A nanobody against an Acinetobacter DUF1871 protein, edit by edit

The starting design is a nanobody that sits against a mostly helical face of a DUF1871 domain-containing protein from Acinetobacter. Every structure and every change in binding described here is a computed prediction, presumably a fair guess, and none has been measured.

The target sequence is: MFTEENRHVSLLHAINKILIKDWDPLYIYRNPALQDEYEEYLPSLFRFICEQASETEIFEYLWWVENKVMEVKGNKTHTLKIAHLLKDLQED

The starting nanobody is: QLQLVESGGGLVQAGGSLRLSCTASGSIISAGWFRQGPGKEREFVAYIFIRVGVIYYADSVKGRFTISRDNAKNTLYLQMNSLKSEDTAVYYCAAAPRGNLGVEVWGKGTRVTVSS

A model of the two together, with the target as the first chain:
């Protein structure tokens, strides 16, 4: 139980790093005041990863957020790359 | 080709309830409900990522509407309670089909009218 919480925190940190460094559809990575901008998506992505979601399922979530929540024009190739990075966080 | 068929719309008094249904003809990853009121743009209502069970609601419907599914019938539901006149709209089911990245398929819509 206590070890489980440490793994969860590490995973959330890894997810957030990918969101800010690699995904970053709002182009905030150079603004220290906005580094919490993507935190609202962490609980959902954590669940996708822990439930062993496929790359396609992760893609459709990110795509939906980009298009419906953020209302930005996404790039499918880029979003698929991010889905791949997030999928790689899953344990073998 | 994936097809979505909505049903359950109608006329209801304010404060009343309706349940909308959306039956899919094939495999979907995610699906949800959108609506378009008179003279308004189409807006998000509720959405579910089916296997993982992640659910989102628009702020205007939180606590009043519930999205759910019946796996055996391949059917998505929207339970609408405490209906208000501003909920009057054509309600559309939309889904992301398995196998077509970033594609949305839409139903024809079902009309909901909330009278005072």
């Amino acid at each position: 139980m206590f070890t489980e919480e440490n793994r969860h925190v590490s995973l959330l940190h890894a997810i957030n790093k990918i969101l800010i460094k690699d995904w970053d559809p709002l182009y905030i990575y150079r603004n220290p005041a906005l580094q919490d901008e993507y935190e609202e998506y962490l609980p959902s992505l954590f669940r996708f990863i822990c439930e062993q979601a496929s790359e396609t399922e992760i893609f459709e979530y990110l795509w939906w957020v980009e298009n419906k929540v953020m209302e930005v024009k996404g790039n499918k190739t880029h979003t698929l790359k991010i889905a791949h990075l997030l999928k790689d966080l899953q344990e073998d | 080709q994936l097809q979505l068929v909505e049903s359950g719309g109608g006329l209801v008094q304010a404060g009343g309830s309706l349940r909308l249904s959306c039956t899919a003809s094939g495999s979907i990853i995610s699906a949800g409900w959108f609506r378009q009121g008179p003279g308004k743009e189409r807006e998000f209502v509720a959405y579910i990522f089916i296997r993982v069970g992640v659910i989102y609601y628009a702020d205007s419907v939180k606590g009043r509407f519930t999205i759910s599914r019946d796996n055996a019938k391949n059917t998505l539901y929207l339970q609408m309670n405490s209906l208000k006149s501003e909920d009057t709209a054509v309600y559309y089911c939309a889904a992301a089909p398995r196998g077509n990245l970033g594609v949305e398929v839409w139903g024809k819509g079902t009309r909901v009218t909330v009278s005072s």

Residues are numbered sequentially along each chain, without an antibody numbering scheme. The binder's Phe44, Tyr47, Phe49, Val52, Val54 and Tyr56 cover an aromatic patch made of the target's Phe48, Tyr61 and Trp64. The binder's Ile29 rests on target Glu57 and Glu60, and its Leu101 reaches target Phe59 and Leu80. Salt bridges join binder Arg51 to target Glu57 and binder Glu104 to target Lys68. Each design below makes one edit to the best so far, the incumbent, and is compared with it.

What happens on changing Gly53 to Asp? Predicted binding is much stronger, and this design becomes the incumbent. Both residues only graze the target's Arg47 from the binder's second loop, CDR2. Nearby, binder Val54 leaves target Ser44 and takes over from Val52 in packing against Arg47, while binder Ile29 gains target Thr56. A change in loop shape may be helping, but the contacts do not clearly explain so large a gain.

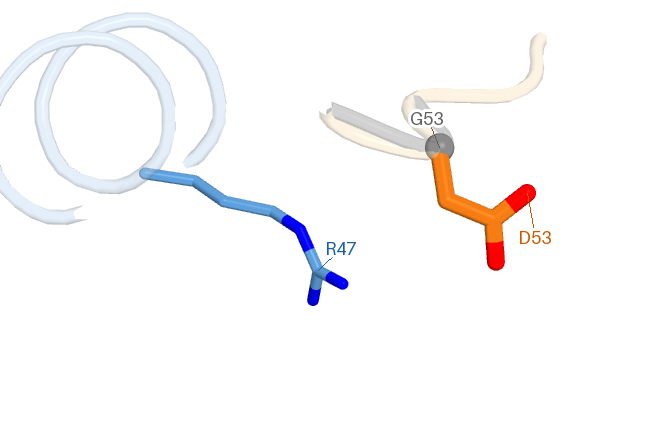
Gly53 to Asp beside target Arg47, with the old residue in gray, the new in orange and the target in blue. Here and below, any dashes link polar atoms that lie close in one sampled model; a bond that most other predictions lack is treated as absent in the text.

How does Glu104 to Arg fare? It makes predicted binding much weaker. Glu104, in the CDR3 loop, pairs with the target's Lys68, whereas the arginine design cannot be placed reliably. Swapping an attraction for two neighboring positive charges is the likely cause.

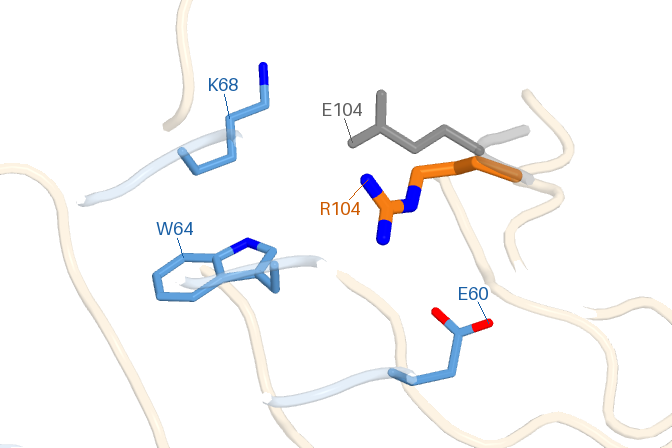
Glu104 to Arg, with target Glu60, Trp64 and Lys68.

What about Val54 to Tyr? Predicted binding is much weaker. The valine lies against the target's Arg47 and Phe48, and with tyrosine no dependable arrangement emerges. The long, rigid ring may not fit that space.

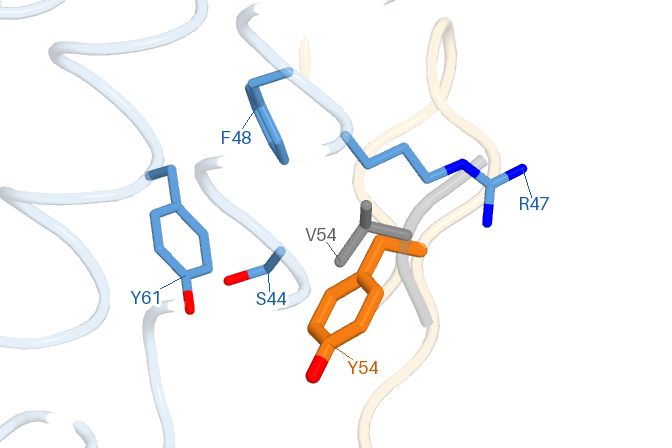
Val54 to Tyr, with target Ser44, Arg47, Phe48 and Tyr61.

In CDR1, what does Ile29 to Ser do? The result is much weaker predicted binding. Isoleucine spreads over the target's Thr56, Glu57 and Glu60, while the serine design's position is uncertain. Even glutamates have nonpolar stems to pack against, and serine is probably too short and polar to cover them.

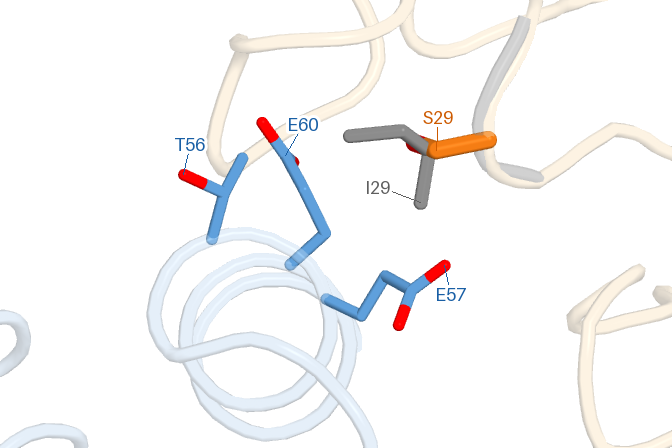
Ile29 to Ser, overlaid on the earlier design's pose, with target Thr56, Glu57 and Glu60.

And Arg98 to Tyr, in CDR3? Predicted binding is stronger, so Tyr98 joins Asp53 in the incumbent. A salt bridge to the target's Glu57 becomes a hydrogen bond, and binder Ile29 loses touch with target Thr56. Since binder Arg51 already pairs with Glu57, another positive charge there may add little, though the contacts leave the reason open.

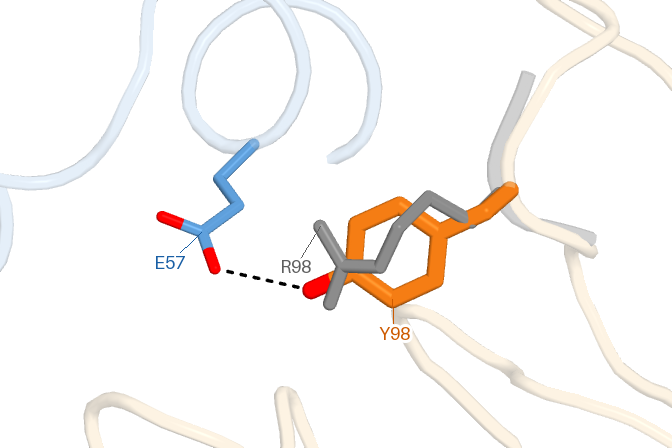
Arg98 to Tyr, with target Glu57.

What follows from changing Val52 to Glu? Binding is predicted to be much weaker. Valine nestles against the target's Phe48 and Glu51 and makes a backbone hydrogen bond to Arg47. The glutamate design finds no convincing fit, plausibly because it brings a negative charge up to a nonpolar ring and another acid.

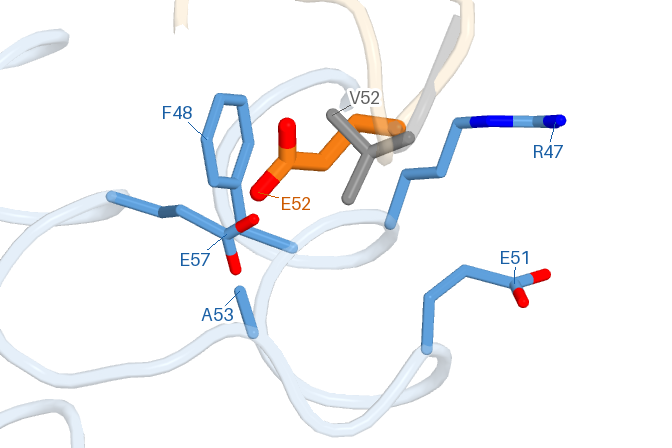
Val52 to Glu, overlaid on the earlier pose, with target Arg47, Phe48, Glu51, Ala53 and Glu57.

With Tyr98 in place, how does Ile29 to Ser turn out? Once again, predicted binding is much weaker. Isoleucine now touches just Glu57 and Glu60 on the target, yet replacing it still leaves the complex uncertain. This suggests that its value does not depend on Thr56.

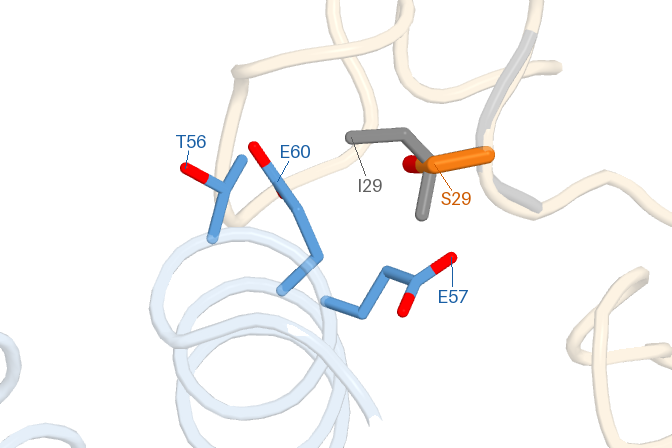
Ile29 to Ser, overlaid on the earlier pose, with target Thr56, Glu57 and Glu60.

What is the effect of Phe49 to Ile? This design has much weaker predicted binding. At the base of CDR2, the phenylalanine meets the target's Phe48, Tyr61 and Trp64, and isoleucine yields no trustworthy placement. Being hydrophobic is apparently not enough, and the patch may need a broad, flat ring.

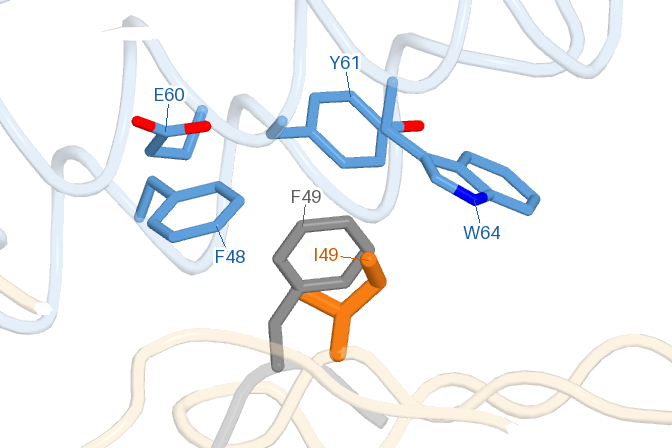
Phe49 to Ile, with target Phe48, Glu60, Tyr61 and Trp64.

How about Ile29 to His? Predicted binding is weaker, so isoleucine stays. Histidine keeps the contact with target Glu60 but gives up Glu57, and binder Tyr98 loses its hydrogen bond to Glu57 too. Histidine's bulk may replace part of the packing, which would explain a smaller penalty than serine's.

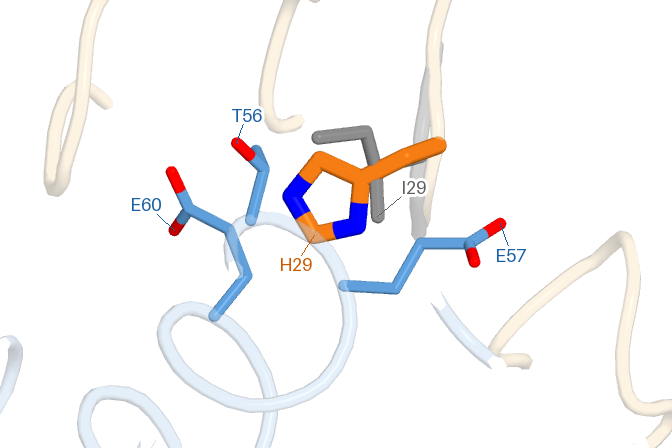
Ile29 to His, with target Thr56, Glu57 and Glu60.

Just past CDR2, what comes of Tyr56 to Gln? Stronger predicted binding results, and Gln56 is carried forward. Glutamine keeps tyrosine's hydrogen bond to target Ser44 and its packing against Trp64, but neither bonds to nor rests on Tyr61. The hydrogen bond from binder Tyr98 to target Glu57 also disappears. A slimmer, flexible side chain may sit more comfortably, but these losses do not themselves explain the gain.

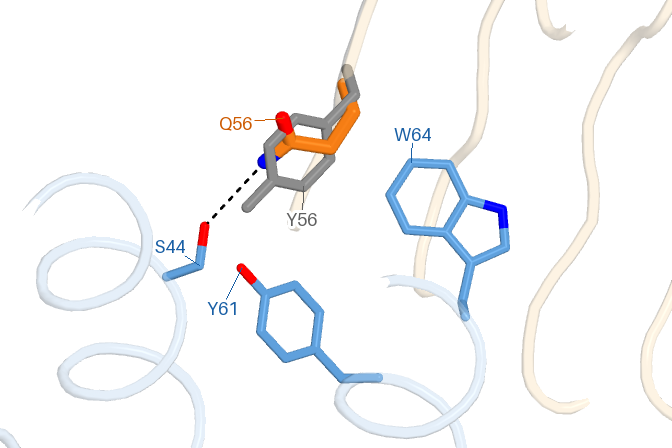
Tyr56 to Gln, with target Ser44, Tyr61 and Trp64.

Where does Asp53 to Thr lead? To weaker predicted binding. Aspartate only brushes the target's Arg47, whereas threonine makes a backbone hydrogen bond to it. Binder Val52 trades its own bond to Arg47 for packing, and binder Phe49 gains target Glu60. The hydrogen bond has thus moved along the loop, perhaps because branched threonine favors a less suitable backbone shape.

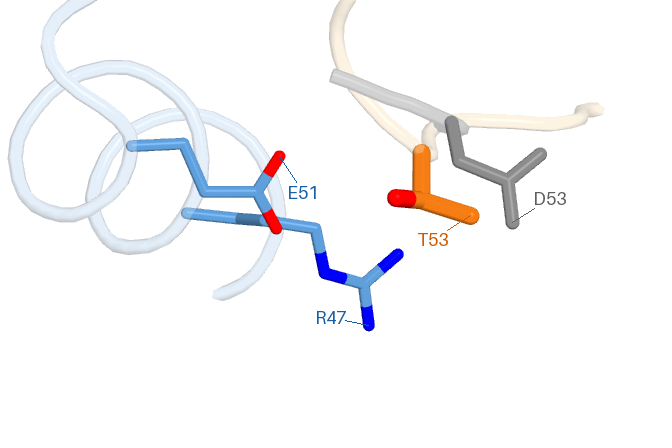
Asp53 to Thr, with target Arg47 and Glu51.

What does Val52 to Lys bring? Predicted binding becomes much weaker. In place of valine's fit against target Arg47, Phe48 and Glu51, there is no reliable bound structure. With both charges faring badly, the position seems to call for a compact, nonpolar side chain.

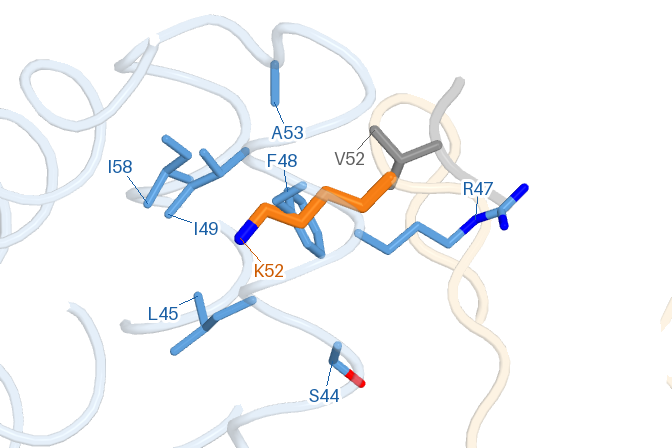
Val52 to Lys, overlaid on the earlier pose, with target residues including Arg47, Phe48 and Ala53.

How does Phe49 to Asp compare? It is much weaker in predicted binding. Aspartate still touches the target's Phe48 but loses Tyr61 and Trp64, and it lies near the like charge of Glu57. Among other shifts, binder Tyr47 and Gln56 pick up target Tyr61, while Gln56 loses its bond to target Ser44 and binder Arg51 its bond to target Glu51. As with isoleucine, losing the ring probably hurts, here with repulsion added.

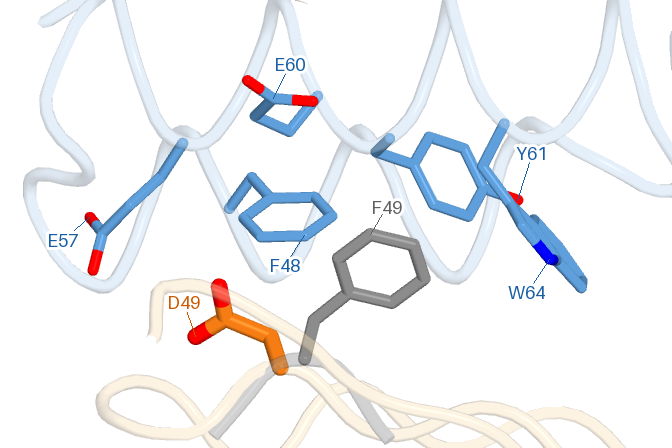
Phe49 to Asp, with target Phe48, Glu57, Glu60, Tyr61 and Trp64.

What happens with Asp53 to Ala? Predicted binding is about the same, and the incumbent keeps aspartate. Either residue makes only glancing contact with target Arg47. The earlier gain therefore seems to owe little to charge. A small side chain may steady the loop better than flexible glycine, provided it does not branch next to the backbone as threonine does.

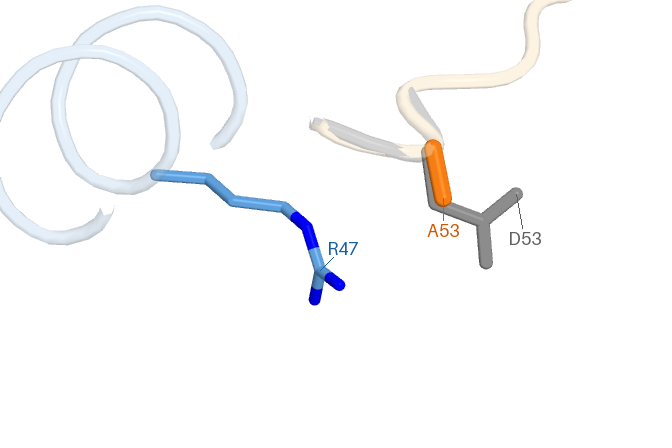
Asp53 to Ala, with target Arg47.

And Val54 to Leu? There is little change in predicted binding, so valine stays. In the incumbent it touches target Ser44, Arg47 and Phe48, while leucine touches Ser44 and Tyr61. Elsewhere, the gains include a backbone hydrogen bond from binder Asp53 to Arg47, while binder Gln56 loses its bond to Ser44. These trades may cancel, with flexible leucine adapting where tyrosine cannot.

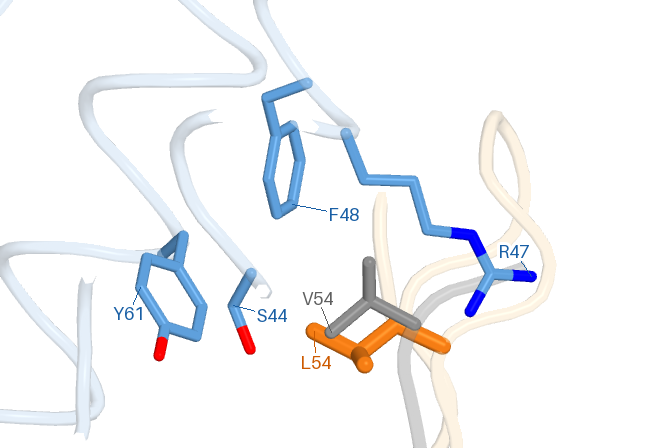
Val54 to Leu, with target Ser44, Arg47, Phe48 and Tyr61.

Back in CDR3, what does Gly102 to Leu do? It leaves predicted binding much weaker. Glycine's backbone hydrogen bond to target Glu60 gives way to leucine packing against Phe59 and Lys76. Despite some new contacts elsewhere, binder Leu101 loses its backbone bond to Lys76, binder Ile29 leaves Glu60, and binder Arg51 loses its bond to target Gln52. The added bulk likely prevents the loop's close approach.

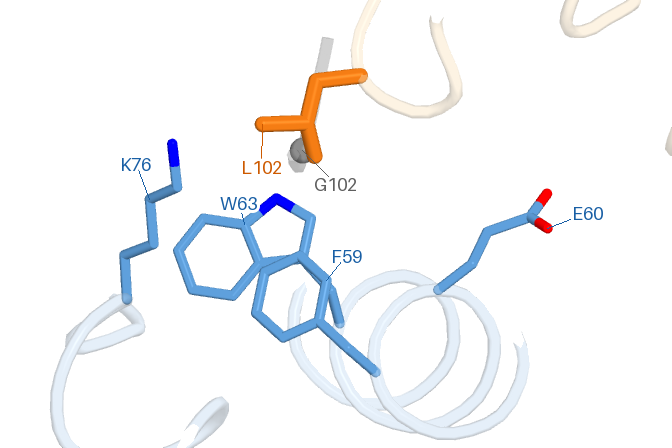
Gly102 to Leu, with target Phe59, Glu60, Trp63 and Lys76.

Next door, how does Leu101 to Met fare? Predicted binding is essentially unchanged, and leucine remains. Both side chains lie against the target's Thr56, Phe59 and Leu80, and the backbone hydrogen bond to Lys76 persists. Similar nonpolar bulk appears to do the same job.

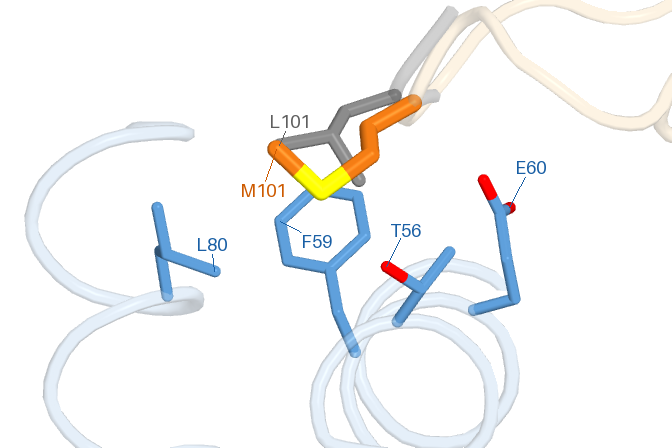
Leu101 to Met, with target Thr56, Phe59, Glu60 and Leu80.

The best design overall combines Gly53 to Asp, Arg98 to Tyr and Tyr56 to Gln, and its predicted binding is much stronger than the start's, with a confidently modelled interface.

Its sequence is: QLQLVESGGGLVQAGGSLRLSCTASGSIISAGWFRQGPGKEREFVAYIFIRVDVIQYADSVKGRFTISRDNAKNTLYLQMNSLKSEDTAVYYCAAAPYGNLGVEVWGKGTRVTVSS

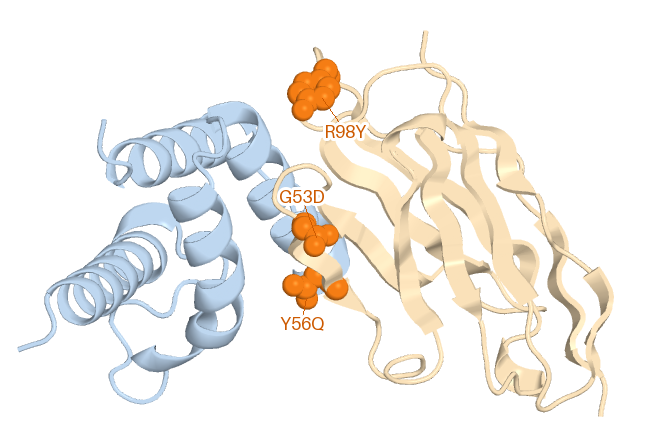
The final complex, with the target in pale blue, the binder in pale orange and the side chains that differ from the start as orange spheres.

Against this target, the predictions favor an interface carried by well-fitted nonpolar side chains. On the binder, that means an aromatic ring at 49, isoleucine at 29, compact valine at 52, valine or leucine at 54, and leucine or methionine at 101. They also favor glycine at 102 and an acid at 104 facing target Lys68. Binder Phe34, Phe44, Tyr47 and Arg51 contact the target too, but no edit tests them.

Around that core, the predictions prefer aspartate or alanine at 53, glutamine over tyrosine at 56, and tyrosine over arginine at 98, although Tyr98 ends up without a clear target contact. They argue against either charge at 52, losing the ring at 49, serine or histidine at 29, glycine or threonine at 53, a large ring at 54, bulk at 102 and a positive charge at 104.